The target is an outer membrane protein assembly factor BamE domain-containing protein: MKLFGMTLLLAGLLGACTPSAGVLEPGKSALPQVLAQMGQPSMVWAGENGALLMEFAHTPPGHENFMARIGADGVLISLQQVLTEENAALIKEGMSRDQVRQTLGRPARVDAATSGRSGEQWHWPLDGARPPVWQLDVQFGASGTVMDVHRSRTQPGTRS

The starting binder is a 125-residue nanobody: QVQLVESGGGSVQAGGSLRLSCVASGDISSTYYEGWFRQAPGKEREGVAALFLIAGGTYYADSVKGRFTVSLDNAKNTVYLQMNSLKPEDTALYYCAALILRRVSGGSLRPNEYWGQGTQVTVSA

Backbone model:
């Protein structure tokens, strides 16, 4: 007797709940269609020439952040999962909070400044494990710019 | 702060027409789009039609193109959805929604979505 009774109830949710660039077509899909599939944006930035950059953050609890570029005509230009090792490597000392967030999306956890640290510390999972094995840590200084970037192992435990 | 109130829903036979209204009130000066969504029982909510008030232009889902028309009366702050040639599969709860983008600092915009309570459209065979 095996513990295989659970998958029959979950089959319908896997495709419907996952944002997918394949369902949305750059150059064709309009913003209402993007919002219907991606849900509520977590942040928006004004781009060049009337374009918008829209963040659809799935952290927490997930390990994916999506950035949609919307043209001035309301049509999707691109949709990308931005929480990647490639993008993590772009984080450098001196970057502002907005620059970091536009690169990786919303952090999964923010630790406030303490007596030993003059600025916030931001964290993202670097893998899809639950809990993640690795995270990216970005330390901001008192000025609000990046002072340090490093990776750490997360500890499995009782935290949620 | 922003309220959206739908009206005009009801029951109609297939092939008939209905016009939905969405009256917007409050601080609506930064509305990026206003549009219509629908949700049938057991289905995901889907976008139906929208006006892009800043960017200009309109959106229609493929399932409603040629049958539905979205329009705006600026004097009344009202967006209409004219629904013609209605089919039983158009039966759903229809919501008016707006995306408002308010400048926070620099190029950053805080998004706020507002939704009406919905109005039922039922199309009988």
């Amino acid at each position: 007797m095996k513990l295989f009774g659970m998958t029959l109830l979950l089959a319908g949710l896997l495709g419907a709940c996952t944002p997918s660039a394949g369902v949305l077509e750059p150059g064709k899909s309009a913003l209402p269609q993007v919002l219907a599939q991606m849900g509520q944006p977590s942040m928006v930035w004004a781009g060049e020439n009337g374009a918008l950059l829209m963040e659809f953050a799935h952290t927490p609890p997930g390990h994916e952040n999506f950035m949609a570029r919307i043209g001035a005509d309301g049509v999707l230009i691109s949709l990308q999962q931005v929480l990647t090792e490639e993008n993590a490597a772009l984080i450098k000392e001196g970057m502002s909070r907005d620059q970091v967030r536009q690169t990786l999306g919303r952090p999964a956890r923010v630790d406030a400044a303490t007596s030993g640290r003059s600025g916030e510390q931001w964290h993202w999972p670097l893998d899809g494990a639950r809990p993640p094995v690795w995270q990216l840590d970005v330390q901001f200084g008192a000025s609000g710019t990046v002072m340090d970037v490093h990776r750490s192992r997360t500890q499995p435990g009782t935290r949620s | 702060q922003v309220q959206l109130v739908e009206s005009g829903g009801g029951s109609v036979q297939a092939g008939g027409s209905l016009r939905l209204s969405c009256v917007a009130s409050g601080d609506i000066s930064s509305t990026y789009y206003e549009g219509w969504f629908r949700q049938a029982p057991g289905k995901e909510r889907e976008g139906v039609a929208a006006l892009f008030l800043i960017a200009g232009g309109t959106y229609y889902a493929d399932s409603v193109k040629g049958r539905f028309t979205v329009s705006l009366d600026n004097a009344k702050n009202t967006v209409y959805l004219q629904m013609n040639s209605l089919k039983p599969e158009d039966t759903a709860l229809y919501y008016c929604a707006a995306l408002i983008l308010r400048r926070v600092s620099g190029g950053s915009l805080r998004p706020n979505e507002y939704w009406g309570q919905g109005t039922q459209v039922t199309v009988s065979a």

The target site combines a helix carrying L31, P32, Q33 and L35, strands carrying M43 to A46 and L52, and loops around P41, G50 and A72. At the start, the binder's CDR1 and CDR2 loops rest aromatic side chains on the helix, while CDR3 forms backbone hydrogen bonds with target V44 and A46.

All structures and outcomes here are computed predictions, not measurements. Mutations are always in the binder, and numbering runs sequentially along each chain, not by an antibody scheme.

## Trial 1

Would L99F/L101F hurt how this binder sticks to the target?

Result: Yes, it is predicted to hurt. In CDR3, L99 grazes target L31, L35 and M54, while L101 sits against target V44 and L52. With both phenylalanines, no reliable pose emerges. The rings may be too bulky, though neither is tested alone.

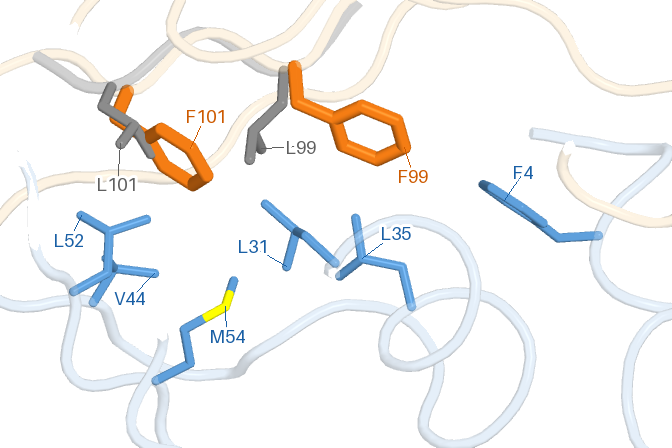
L99F/L101F near target L31, L35, V44, L52 and M54, with old side chains gray, new ones orange and target residues blue. Here and below, any dashes link polar atoms that lie close in one sampled model; the text follows the consensus of the predictions, so the two can differ.

## Trial 2

If Y59S/P111V were made, would binding suffer?

Result: No, predicted binding holds about steady. In CDR2, Y59 covers target A30, P32 and Q33, whereas serine only brushes A30. In CDR3, valine keeps proline's contacts with target P41 and V44 but not S42 and M43. The binder repositions, and new contacts elsewhere may offset the losses.

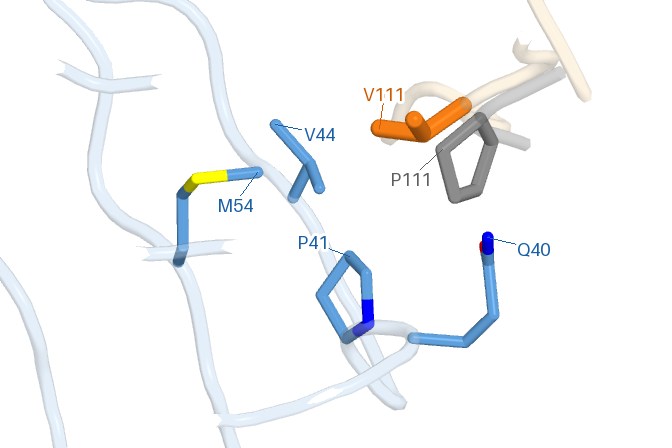
P111V near target Q40, P41 and V44, with the old binder laid onto the new pose.

## Trial 3

Does G107R/L109M/P111K tend to improve or spoil binding?

Result: It is predicted to spoil it badly. Binder G107 and L109 originally pair with the backbone of target A46 and V44, with binder P111 lying alongside. The variant cannot be placed with confidence. Long, charged side chains may disturb this largely nonpolar strand, but no single mutation can be blamed.

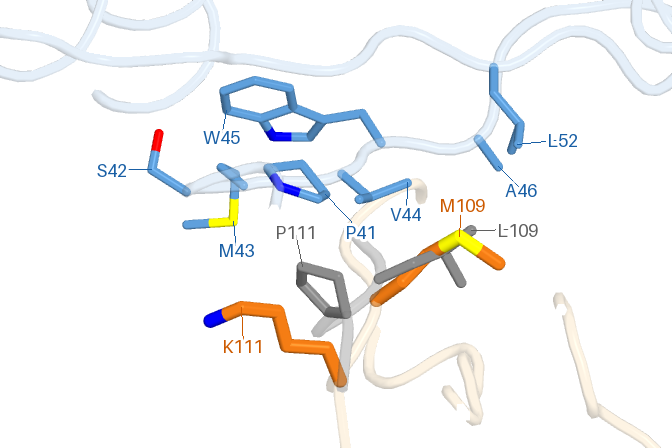
L109M and P111K beside target P41 through A46.

## Trial 4

True or false: L101Y makes this a weaker binder.

Result: True, it is predicted to become weaker. Leucine's fit against target V44 and L52 gives way to an uncertain pose. Together with trial 1, this suggests that the hydrophobic patch accommodates a branched aliphatic side chain better than an aromatic ring.

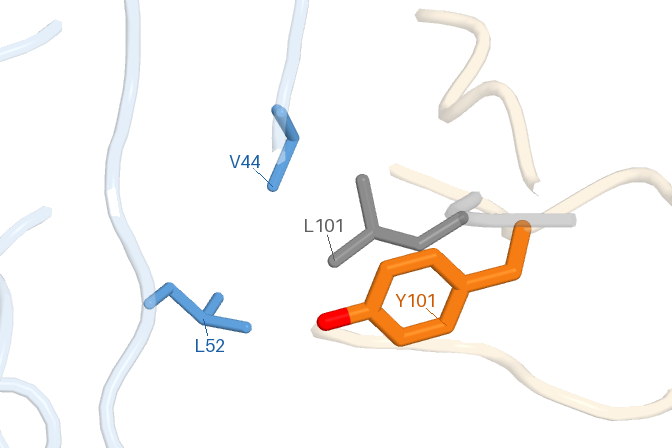
L101Y near target V44 and L52, with the variant laid onto the earlier design's pose.

## Trial 5

What is the call on Y32Q: keep, cut or indifferent?

Result: Cut; predicted binding worsens. In CDR1, Y32 lies against target L31 and L52, and the glutamine variant has no dependable pose. A flexible polar amide probably covers these leucines less well than a ring does.

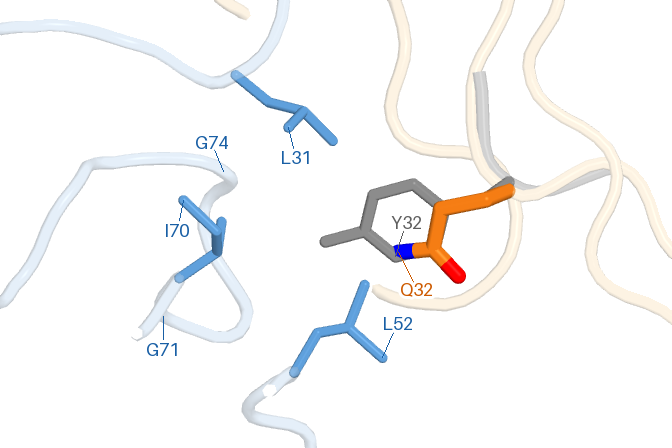
Y32Q near target L31, L52 and G71.

## Trial 6

Does A55S give the target a stronger partner than the best design so far?

Result: Yes, a stronger one is predicted. In CDR2, A55 scarcely reaches target A72, but serine hydrogen-bonds to that residue's backbone. A small hydroxyl seems well suited to the exposed loop. Binder Y32 and F52 also gain contact with target G50 and D73, respectively, though some contacts elsewhere lapse. A55S is carried forward as the only change so far.

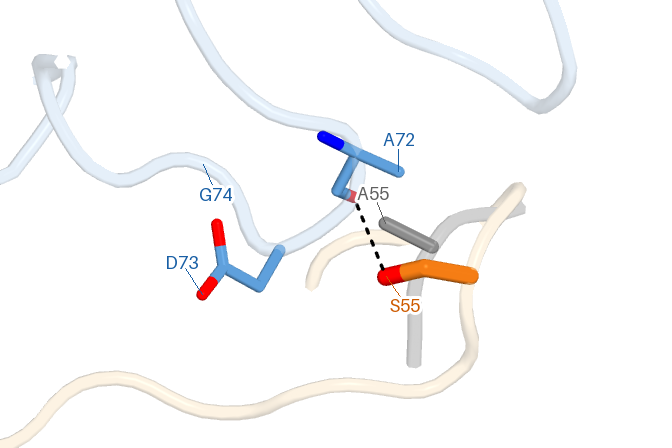
A55S beside target A72, D73 and G74.

## Trial 7

Would Y32A/F52L/I54L hurt the binder's hold on the target?

Result: Yes, it is expected to hurt. Alanine gives up all of Y32's contacts with target L31, G50 and L52, including a hydrogen bond to the G50 backbone. In CDR2, F52L loses target L31, and I54L trades target G50 for L52. Stripping rings from target L31 is a plausible cause, but the mutations are not separated.

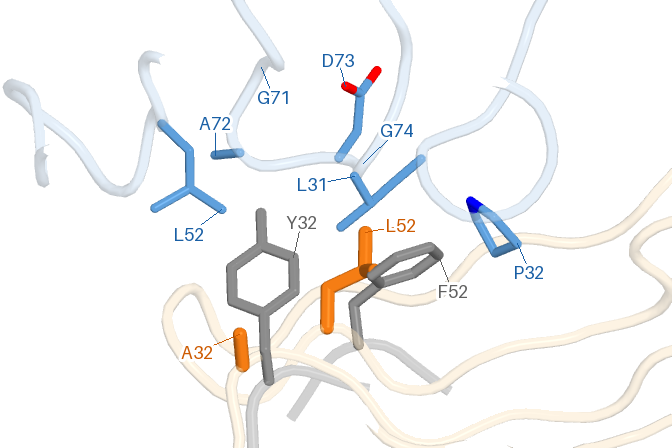
Y32A and F52L near target L31, L52, D73 and G74.

## Trial 8

If Y33E were made, would binding suffer?

Result: No, it is predicted to hold steady. In CDR1, Y33 touches target L31, P32 and L35, while glutamate retains only L31. This ring appears dispensable, perhaps because binder Y59, S108 and P111 pick up contacts. The best design so far keeps Y33.

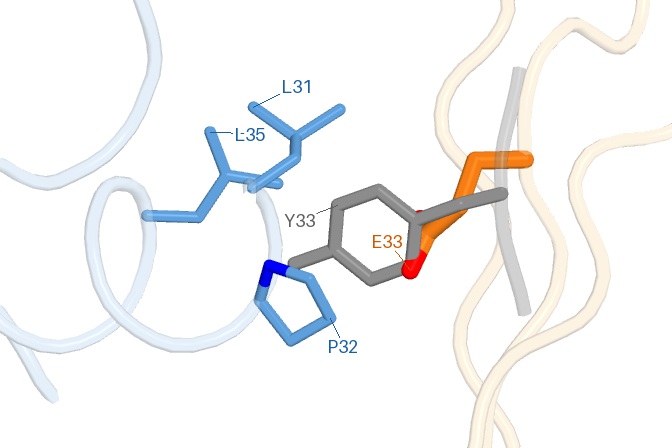
Y33E beside target L31, P32 and L35.

## Trial 9

Does I54P tend to improve or spoil binding?

Result: It seems to do neither in the prediction. Binder I54 leans on target G50, whereas proline finds no lasting contact. Binder Y32 also loses its hydrogen bond to target G50, suggesting that this loop contact contributes little.

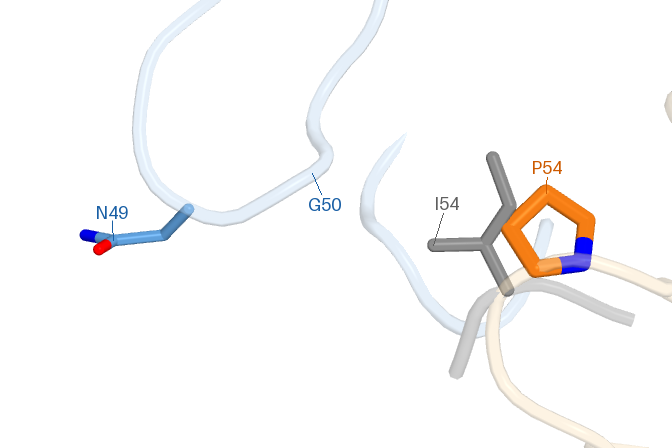
I54P near target N49 and G50.

## Trial 10

True or false: Y59S weakens binding.

Result: False; predicted binding barely moves. Binder Y59 rests on target A30 and hydrogen-bonds to target Q33. Serine only skims that alanine, and the pose adjusts. As in trial 2, the tyrosine appears optional.

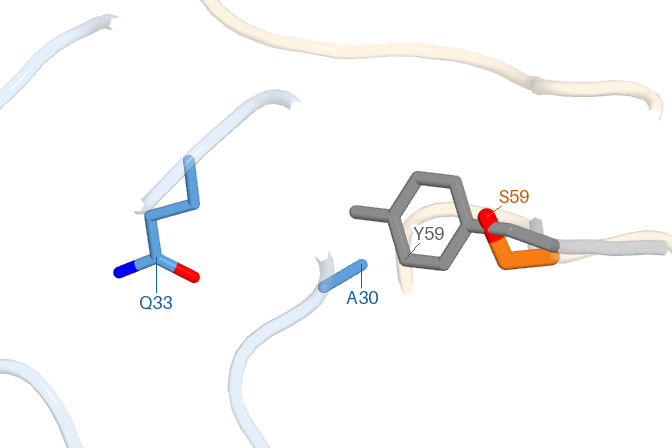
Y59S near target A30 and Q33.

## Trial 11

Keep, cut or indifferent: how does I54G fare?

Result: Indifferent; computed binding is flat. Removing the side chain ends its contact with target G50, while CDR3 gains contacts with target M43 and W45. Like proline, glycine suggests that the isoleucine matters little. Neither mutation is adopted.

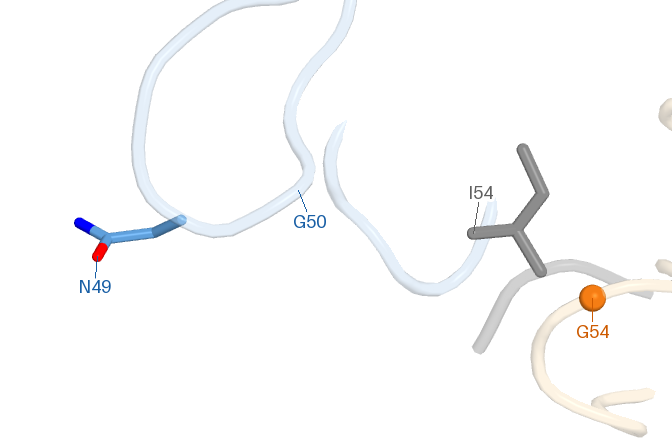
I54G near target N49 and G50.

## Trial 12

Does G107T/P111M make a stronger partner than the best design so far?

Result: Yes, it is modelled as stronger. Threonine preserves the backbone hydrogen bond with target A46. Methionine keeps target P41 and exchanges V44 for L35, its longer nonpolar chain reaching the helix. Binder E113 also gains a hydrogen bond to target Q40. That reach may help, but neither mutation is isolated. Both are carried forward with A55S.

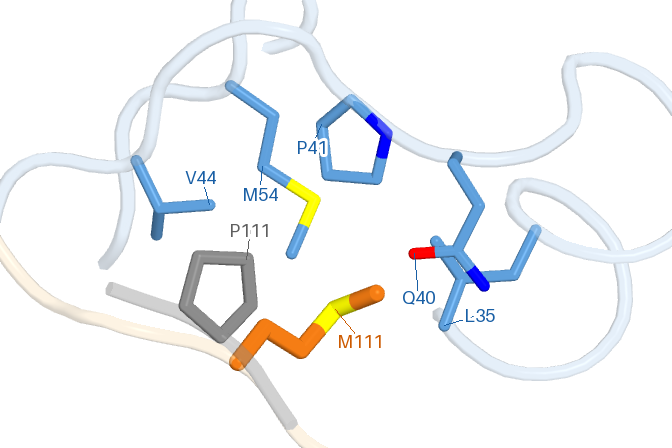
P111M among target L35, Q40, P41 and V44.

## Trial 13

Would Y33F/L101Y hurt how the binder sticks?

Result: Yes, it is predicted to hurt. Y33F keeps target L31 but loses P32, while L101Y leaves target L52 without finding another stable contact. L101Y is the likelier cause, since it also fares worse alone and binder position 33 tolerates glutamate.

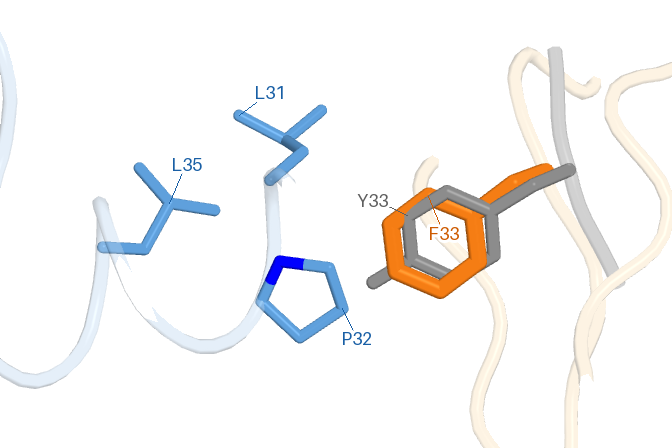
Y33F beside target L31, P32 and L35.

## Trial 14

If S55V/S108K/L109F were made, would binding suffer?

Result: Yes, predicted binding suffers greatly. Valine lacks the hydroxyl that bonds to target A72. Lysine gains closer contact with target M43 and W45 and a salt bridge to target D98, while phenylalanine keeps the backbone bond to target V44 but loses W45. The pose moves, separating binder L101 from target L52 and breaking the bond to target Q40. Together, the losses apparently outweigh the gains.

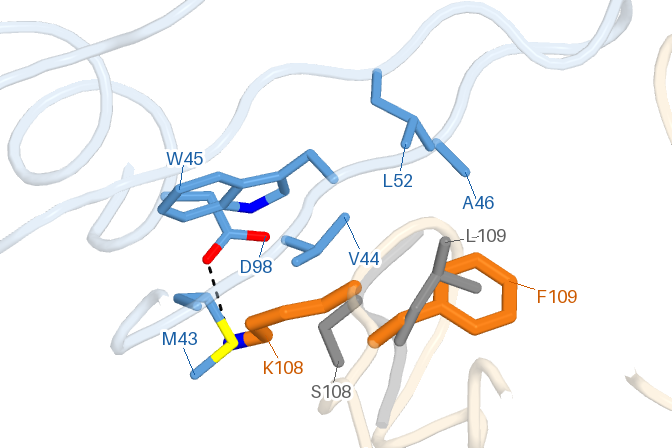
S108K and L109F near target M43, V44, W45 and D98.

## Trial 15

Does Y32F/Y33E/S108L tend to improve or spoil binding?

Result: It is predicted to improve it. In an altered pose, Y32F keeps target L31 and L52, gives up G50 and adds A72. Y33E retains only target P32. Where S108 merely grazes the target strand, leucine settles against its M43 and W45. Better hydrophobic coverage may explain the gain, though no mutation earns sole credit and Y33E alone is neutral in trial 8. All three are carried forward.

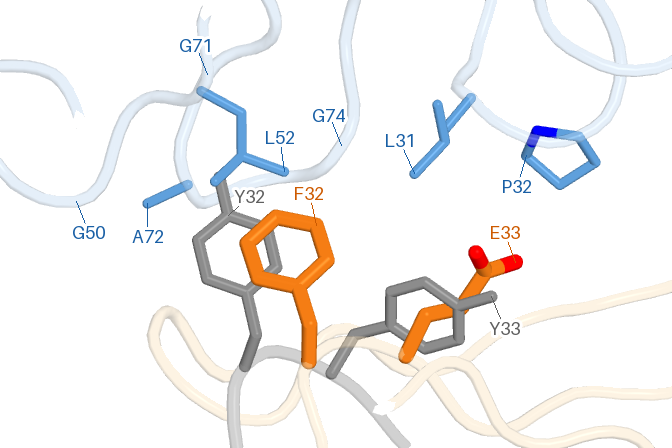
Y32F and Y33E near target L31, P32, L52 and A72.

## Trial 16

True or false: G57A makes this a weaker binder.

Result: False; modelled binding hardly changes. In CDR2, G57 has no consistent contact, while alanine meets target D73 as the pose shifts. A methyl group probably gains little beside a charged residue, and G57 stays.

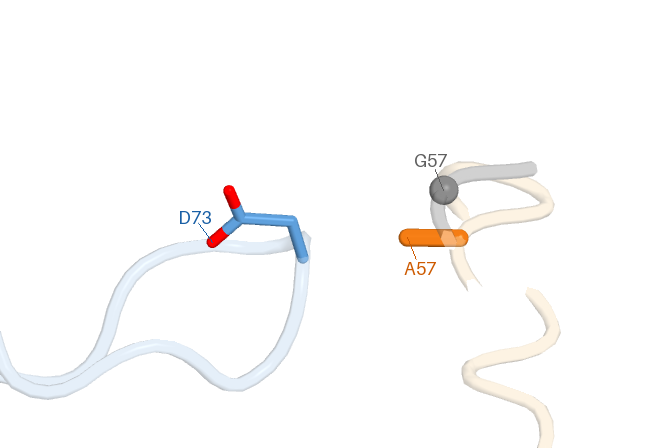
G57A beside target D73.

## What the target wants

The best design overall carries Y32F/Y33E/A55S/G107T/S108L/P111M: QVQLVESGGGSVQAGGSLRLSCVASGDISSTFEEGWFRQAPGKEREGVAALFLISGGTYYADSVKGRFTVSLDNAKNTVYLQMNSLKPEDTALYYCAALILRRVSGTLLRMNEYWGQGTQVTVSA

It is predicted to bind far better than the start, with a confidently modelled interface.

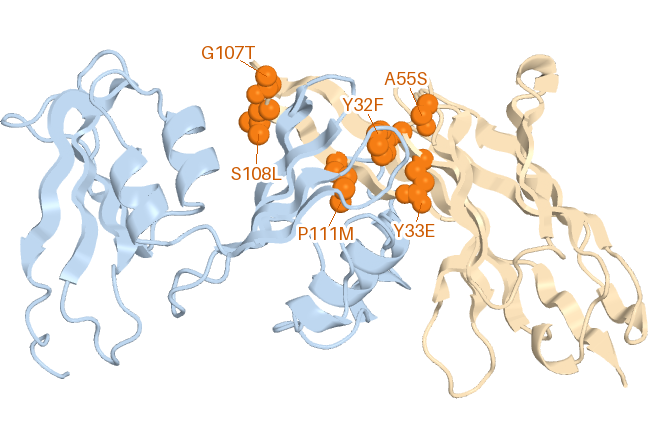
The final complex, with the target pale blue, the binder pale orange and side chains that differ from the start as orange spheres.

The predictions favor an aromatic ring at binder position 32 over target L31 and L52, leucine at 101 beside target L52, and serine at 55 to bond with the target A72 backbone. Binder F52 also covers target L31, though it is never tested alone.

In CDR3, they favor backbone pairing from binder positions 107 and 109 to target A46 and V44, with nonpolar L108, L109 and M111 along the target's P41 to A46 stretch. These preferences rest on combined mutations. Binder positions 33, 54, 57 and 59 appear more forgiving.

The predictions argue against aromatic rings at binder position 101 and against losing the ring at 32. More tentatively, they disfavor removing the hydroxyl at 55 or combining positive charges at 107, 108 or 111 with a replacement for L109.